The starting design was a nanobody, a single antibody domain of 118 residues, modelled against the ribonuclease VapC from Actinomycetes. VapC proteins are best known as the toxin half of bacterial toxin–antitoxin pairs. The effects on binding described here were all computed, as were the structures; none was measured. Residues are numbered sequentially along each chain as shown.

Target sequence, VapC: MSKLAAPRHVLLDTSVLIDYTDVRSTLPDEAEAAISAVSLAELAAGLHSTRDPINQARRQLRFQWVAKSFNPLAFDAETANVYGSLAFLIDQIGRKPRGRIADLQIAATAVQHSLPLYTRNPHDFKGLEPLLNVVAV

Starting design, nanobody: QVQLQESGGGLVQAGGSLRLSCAGSGRISSGYTIAWFRQAPGKEREFVSSIKGDDDRIVYRDSVKGRFTIARDNAANAVYLQMNSLKPEDTAVYYCAAINISGRAVYWGQGTQVTVSS

The predicted pose of the binder on its target:
Amino acid sequence: MSKLAAPRHVLLDTSVLIDYTDVRSTLPDEAEAAISAVSLAELAAGLHSTRDPINQARRQLRFQWVAKSFNPLAFDAETANVYGSLAFLIDQIGRKPRGRIADLQIAATAVQHSLPLYTRNPHDFKGLEPLLNVVAV
Amino acid sequence: QVQLQESGGGLVQAGGSLRLSCAGSGRISSGYTIAWFRQAPGKEREFVSSIKGDDDRIVYRDSVKGRFTIARDNAANAVYLQMNSLKPEDTAVYYCAAINISGRAVYWGQGTQVTVSS
């Protein structure tokens, strides 16, 4: 009896980290979840993007929890080379992605490590389907 | 260099099946992701399915999941797309592509027409 194997390792994008309590039940039970250092940078930059003190405090707690709970995968020279390959290949095989530059950098991390990418916003990764397994949650 | 040729297209009634083949003149059995795209008249080319060269990871467009099956045959140097439960909206020219991420290369086939009549 053949079934799709559950992934042992997955990459969570920033949107999943923001909504983690809402989506954690949809993540594979035994998978080890990784994040990109780019997602950590996005969360850190977001600490100052709101004027609401309650939102600022909540974002700081989430940033601290993410930084403590996940070992972020580095954006290093190999990741940068993969990013360049993805930027070129998107132009050749599909529409340019609508997502931000960070989305493509997170995608490059996933491709480098051969990880499925879990996201709340699969439209941000449109065009990458042949290169990257995108799982909507 | 890789040259690709699609075959197996044709006219079929809704609910029918077709099997497309993507055969390579160069080695496509490893190192290449093979992807199927389709393009209906007046529409953008859209992704259908892929099989990754190094680990055979398979991806399907949501609208074909459960109906289409992609498989690699290394001995034949070919990739197949089995299309079951075909619908009129599956009507398109189907293209295969061989993608080498590290080499930054994409090779396209010339396409095969699939027409699903209601």

The starting design sat on the target with its third binding loop (CDR3) and one side of its framework, helped by CDR2. Its site on VapC had two parts. One was helical, running from N81 through S85, F88 and L89 to Q92 and I93, and it mixed polar spots with greasy ones. The other was a loop around E129, P130 and L131.

The binder's I99 and I101, both in CDR3, packed against the target's L89 and L131, and I99 also reached P130. Binder V106 lay against Q92 and I93. Binder R104 hydrogen-bonded to N81 and S85 and packed on G84, S85 and F88. From the framework, F37 and W108 packed on I93, F47 covered E129 and P130, and E44 formed a salt bridge with the target's R95. In CDR2, S50 rested on P130 and R57 touched N133.

## R104N

Scored in the model: R104N, in CDR3. Verdict: a predicted gain, so this design became the current lead. The long, charged arginine had reached both N81 and S85 on the target and packed across G84 and F88. The shorter, neutral asparagine kept only S85, bonding to its side chain and its backbone. Elsewhere, the binder's F37 picked up L89 and P130, and A35 also came to rest on P130, while I101 lost its backbone hydrogen bond to S85. A likely reason is that the smaller side chain let the greasy parts of the binder settle closer, which outweighed the lost reach.

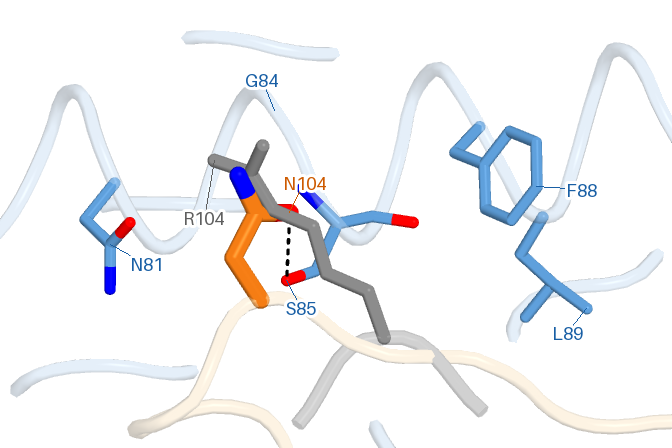
Close-up of R104N, with the old side chain in gray, the new one in orange and the target's N81, G84, S85, F88 and L89 in blue. Dashes in these pictures mark polar contacts in a single prediction; only those that persist from model to model count as bonds in the text.

## V106Y

If V106Y, also in CDR3, were tested, it would be expected to come out behind the current lead, which stayed in place. Valine had packed on the target's F88. Tyrosine touched more: it packed on S85, F88 and L89 and hydrogen-bonded to the backbone of S85. But N104 lost its own bond to that backbone, F37 let go of L89, and I101 let go of V82. The bulky newcomer probably gained its contacts at its neighbours' expense.

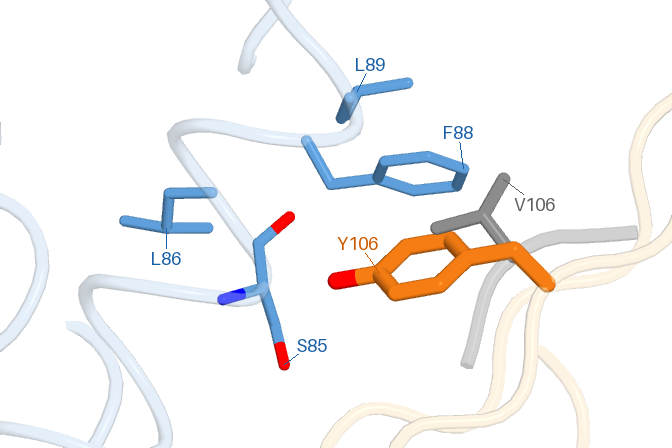
Close-up of V106Y, with the target's S85, L86, F88 and L89.

## T33W

The T33W substitution, in CDR1, was predicted to reduce affinity for the target, and the current lead was kept. Threonine had made a small contact with P130. Tryptophan instead packed on S85, L86, L89 and V111, and the whole binder shifted in the model. The shift broke the salt bridge between the binder's E44 and the target's R95, and both A35 and F37 lost P130. The likeliest reason is size: so large a ring could not fit without moving a binder that was already well seated.

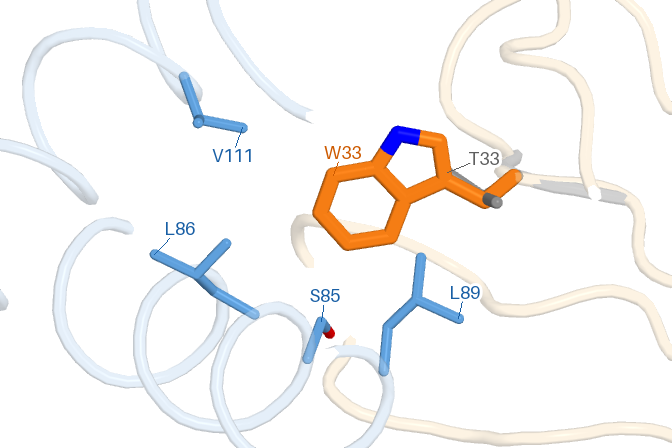
Close-up of T33W, with the old binder laid onto the new pose and the target's S85, L86, L89 and V111 drawn.

## I101V, S102R and N104R

Comment attached to I101V, S102R and N104R, three CDR3 mutations made together: they seemed to hurt predicted binding, and the current lead did not change. V101 still packed on L131 and formed a backbone hydrogen bond to S85, but it gave up V82. R102 made a new salt bridge with the target's E78. R104, the residue of the starting design, went back to bonding with N81 and lost the bonds to S85. Further off, R45 lost its contacts with I93, and F37 lost L89. One new charge pair apparently did not pay for these losses, though the design cannot show which mutation was to blame.

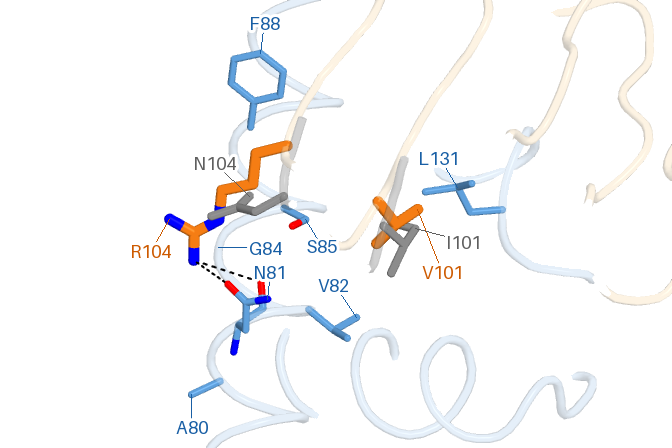
Close-up of I101V and N104R, with the target's A80, N81, V82, G84, S85, F88 and L131.

## I101N

Now, when it comes to I101N, predicted binding got much worse, and the current lead stood. Isoleucine had packed on the target's V82 and L131, both greasy. With asparagine there, the model no longer settled on a reliable way for the binder to sit, so no new contacts can be described. The probable reason is polarity: an amide gains little from greasy neighbours and pays to leave water.

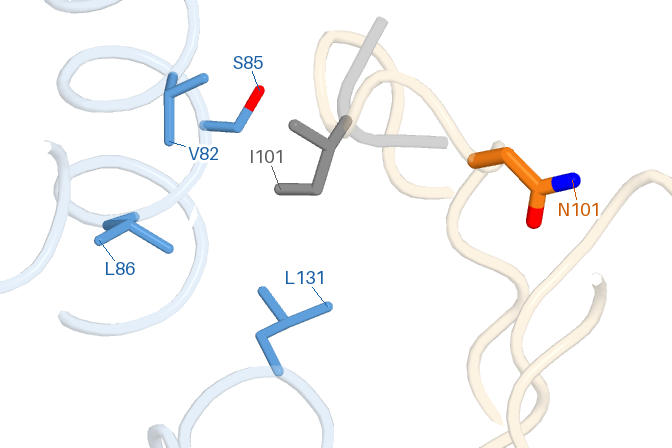
Close-up of I101N, with the variant laid onto the earlier design's pose and the target's V82, S85, L86 and L131 drawn.

## I101V, S102Q and V106I

Scored together: I101V, S102Q and V106I, all in CDR3. Verdict: a predicted gain, and all three were carried into the new current lead. V101 kept the packing on V82 and L131 and added a backbone hydrogen bond to S85. Q102 formed a backbone hydrogen bond to N81, where serine had made only a glancing contact. I106 covered L89 as well as F88, while W108 lost its contact with L89. The slightly larger greasy side chain at 106 may have helped, but the three arrived together and the credit cannot be divided.

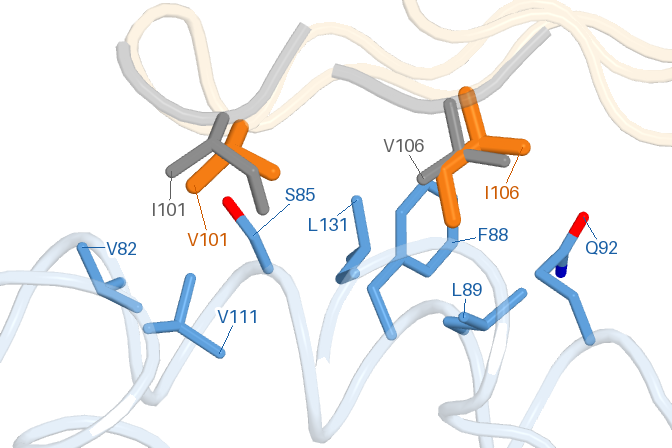
Close-up of I101V and V106I, with the target's V82, S85, F88, L89, Q92, V111 and L131.

## I106L

If I106L were tested, it would be expected to come out level with the current lead, which was kept. Leucine held on to F88 and L89, added Q92, and W108 regained L89. Isoleucine and leucine are the same size and equally greasy, which probably explains why the swap changed so little.

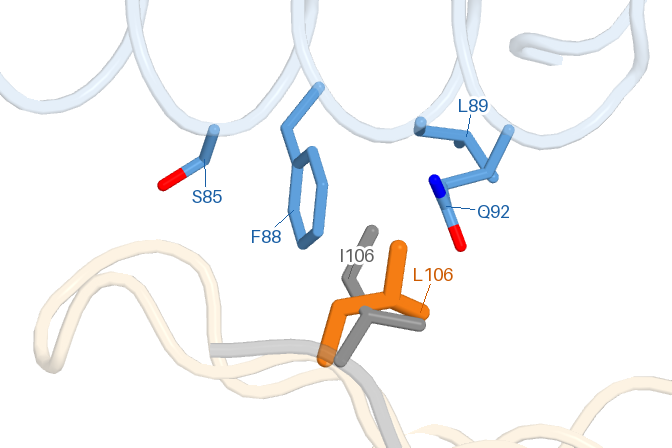
Close-up of I106L, with the target's S85, F88, L89 and Q92.

## V101A

The V101A substitution, in CDR3, was predicted to reduce affinity for the target by a large margin, and the current lead was retained. Valine had packed on V82 and L131 and formed a backbone hydrogen bond to S85. Alanine kept no lasting contact at all. The neighbouring G103 took up a backbone bond to S85, but Q102 lost its bond to N81. Alanine was probably too small to fill the greasy space.

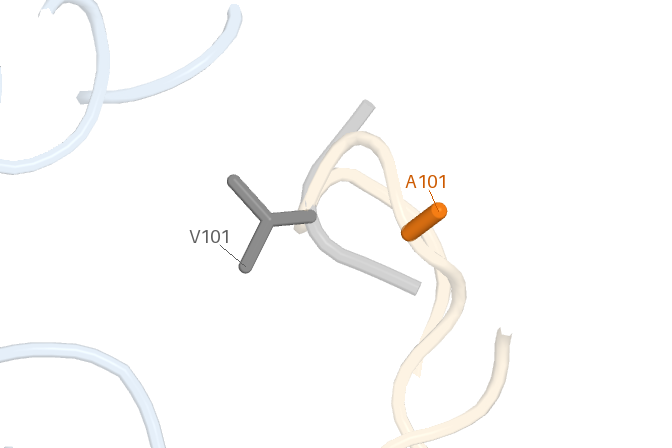
Close-up of V101A, with the old binder laid onto the new pose and no target residue near enough to draw.

## G103R

Comment attached to G103R, in CDR3: it seemed to help predicted binding, and this design became the current lead. Neither the glycine nor the arginine had a lasting contact with the target. The contacts therefore do not explain the gain, and it is best treated as a result without a known cause.

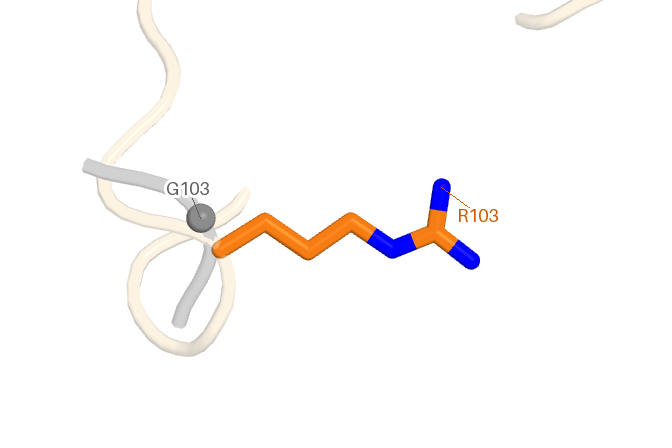
Close-up of G103R, with no target residue near enough to draw.

## A35E, V101Y and I106F

Now, when it comes to A35E, V101Y and I106F, made together in CDR1 and CDR3, predicted binding got much worse, and the current lead stayed. Before the change, A35 sat on P130, V101 packed on S85 and L131, and I106 packed on F88 and L89. Afterwards the model found no dependable placement for the binder. A charge and two large rings had replaced three compact greasy side chains, which probably crowded the interface, but the design does not say which mutation did the most harm.

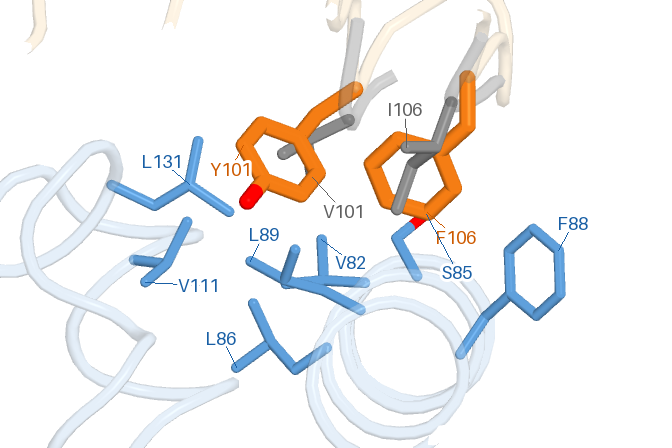
Close-up of V101Y and I106F, with the variant laid onto the earlier design's pose and the target's V82, S85, L86, F88, L89, V111 and L131 drawn.

## S29D

Scored in the model: S29D, in CDR1. Verdict: predicted neutral, with the current lead unchanged. Neither serine nor aspartate had a lasting contact with the target, so the added negative charge had no partner there to gain or lose.

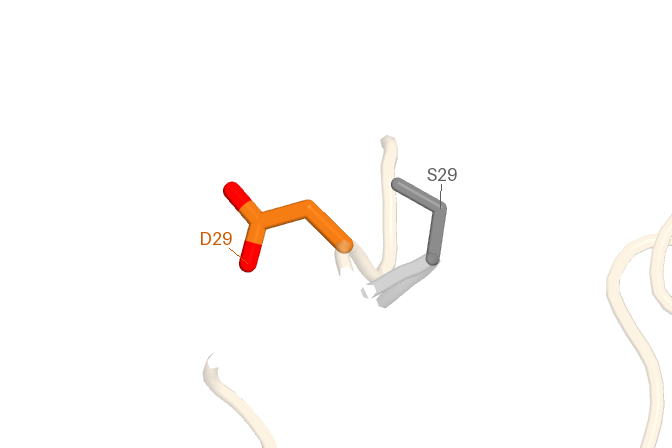
Close-up of S29D, with no target residue near enough to draw.

## N100S

If N100S, in CDR3, were tested, it would be expected to come out level with the current lead, which was kept. Neither side chain held on to the target. The neighbouring Q102 did lose its backbone hydrogen bond to N81, which hints that this bond counted for little in the prediction.

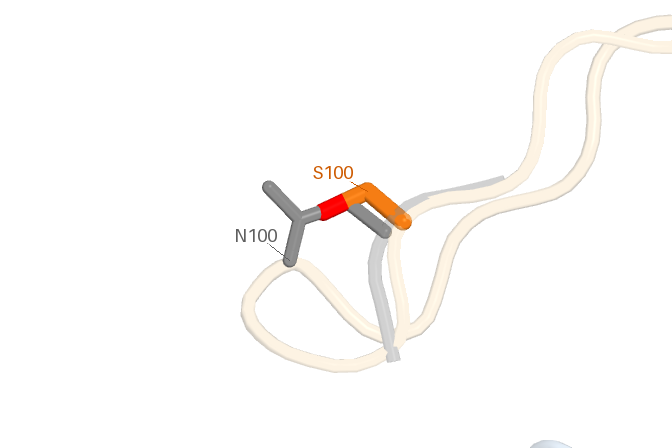
Close-up of N100S, with no target residue near enough to draw.

## I106L, with R103 in place

The I106L substitution, now made in the lead carrying R103, was again predicted to be neutral with respect to affinity for the target, and the current lead was kept. As before, leucine packed on F88 and L89 and added Q92. The extra contact brought no visible benefit, in keeping with how alike the two side chains are.

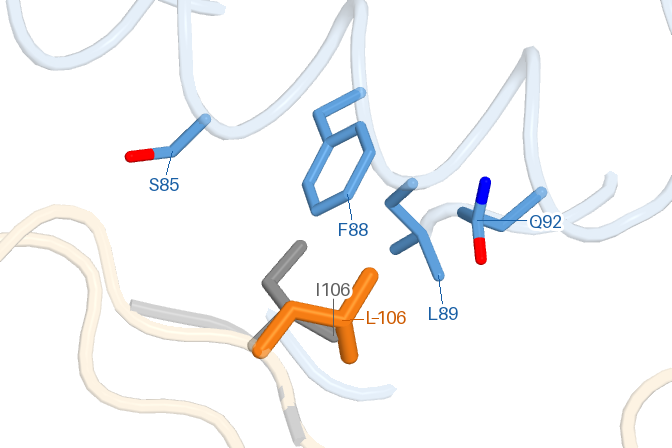
Close-up of I106L in the lead carrying R103, with the target's S85, F88, L89 and Q92.

## S50Y

Comment attached to S50Y, in CDR2: it seemed to hurt predicted binding badly, and the current lead stayed in place. Serine had rested on the target's P130. With tyrosine there, the model lost any reliable placement. Size is the likely reason, since a small side chain gave way to a large ring at a point of close contact.

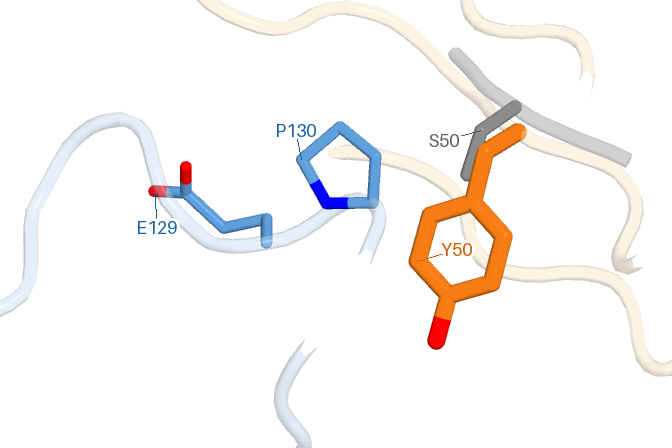
Close-up of S50Y, with the variant's tyrosine near the target's E129 and P130.

## G31S

Now, when it comes to G31S, in CDR1, predicted binding stayed where it was, as did the current lead. Neither residue had a lasting contact with the target, and a small polar side chain away from the interface had little to act on.

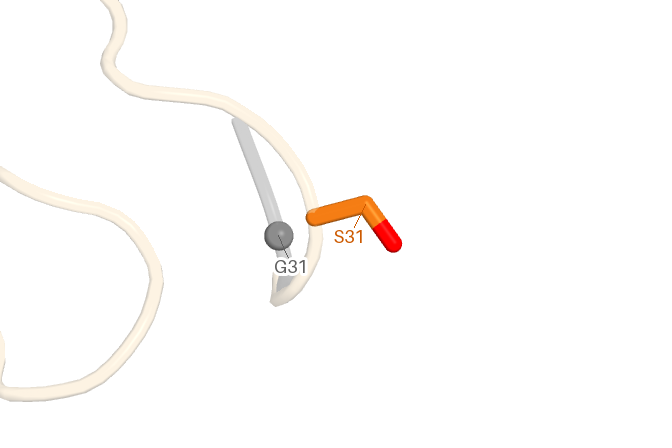
Close-up of G31S, with no target residue near enough to draw.

## K52R

Scored in the model: K52R, in CDR2. Verdict: predicted neutral, and the current lead was not replaced. Lysine and arginine are both long and positively charged, and neither made a lasting contact with the target.

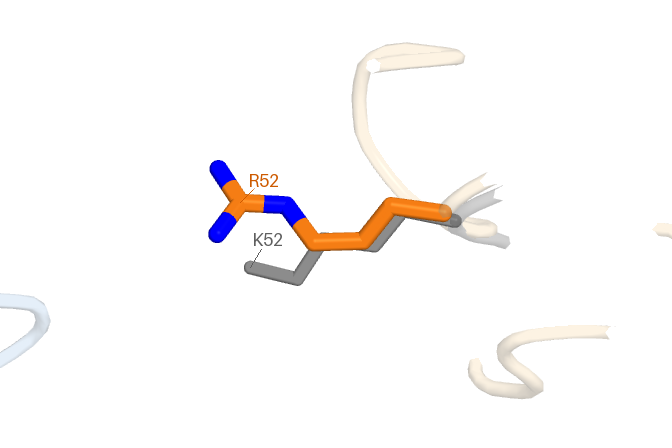
Close-up of K52R, with no target residue near enough to draw.

## N100S, V101I and Q102S

If N100S, V101I and Q102S, all in CDR3, were tested together, they would be expected to come out level with the current lead, which was kept. I101 packed on V82 and L131, but the backbone hydrogen bond from position 101 to S85 was gone, as was the one from 102 to N81. Greasy packing at 101 survived, which may be why the prediction held steady.

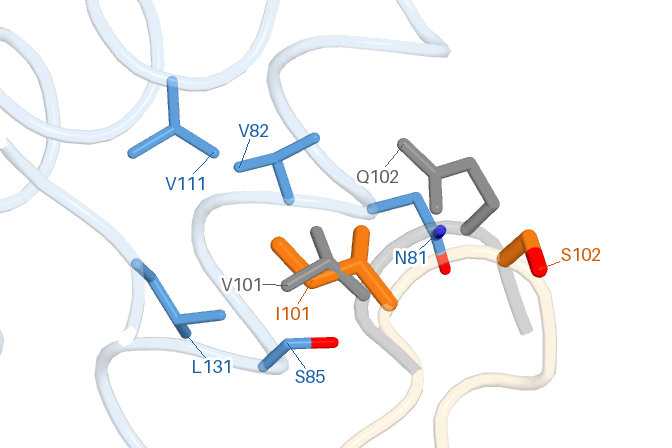
Close-up of V101I and Q102S, with the target's N81, V82, S85, V111 and L131.

## The best design

The best design was therefore the lead carrying R104N, I101V, S102Q, V106I and G103R, predicted to bind far better than the starting design.

Final design, nanobody: QVQLQESGGGLVQAGGSLRLSCAGSGRISSGYTIAWFRQAPGKEREFVSSIKGDDDRIVYRDSVKGRFTIARDNAANAVYLQMNSLKPEDTAVYYCAAINVQRNAIYWGQGTQVTVSS

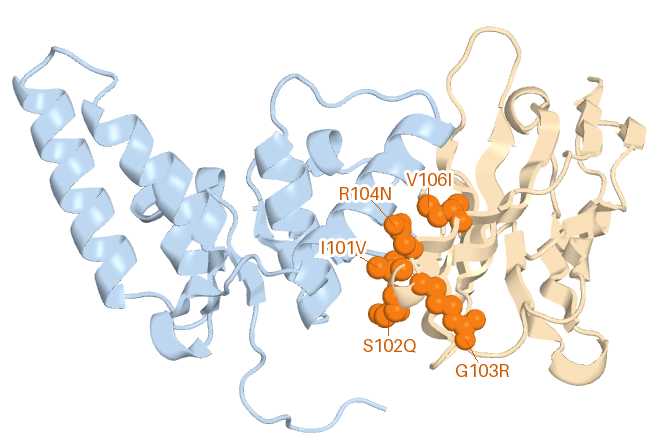
The whole final complex, with the target in pale blue, the binder in pale orange and the side chains that differ from the start as orange spheres.

## What this target wants from a binder

The predictions favor a compact, greasy center with a few well-placed polar contacts. Position 101 mattered most clearly. It faces V82 and L131 and wants a mid-sized greasy side chain: valine and isoleucine both served, while alanine and asparagine each failed badly on their own.

Position 106, against F88 and L89, also favors a greasy side chain. Isoleucine and leucine were interchangeable, and tyrosine fell behind valine despite making more contacts. Phenylalanine appeared only in a failed combination, so its own effect is unknown.

At 104, a short polar side chain that bonds to S85 was favored over arginine. Arginine's return also went with a loss, though two other mutations came with it. Arginine at 103 was favored over glycine, for reasons the contacts do not show.

Next to P130, positions 33 and 50 favor small side chains, and a large ring at either one was costly. A35 sits there too, but it was changed only alongside other mutations.

The framework residues F37, F47 and W108 supply greasy cover, R45 pairs with the backbone of I93, and E44 pairs with R95. None of these was mutated, so keeping them is a cautious choice, not a tested rule.

What to avoid is bulk near P130, and polar or undersized side chains at 101. Nor is a longer list of contacts proof of a better binder: V106Y and T33W both gained contacts of their own, disturbed others, and were predicted to bind less well.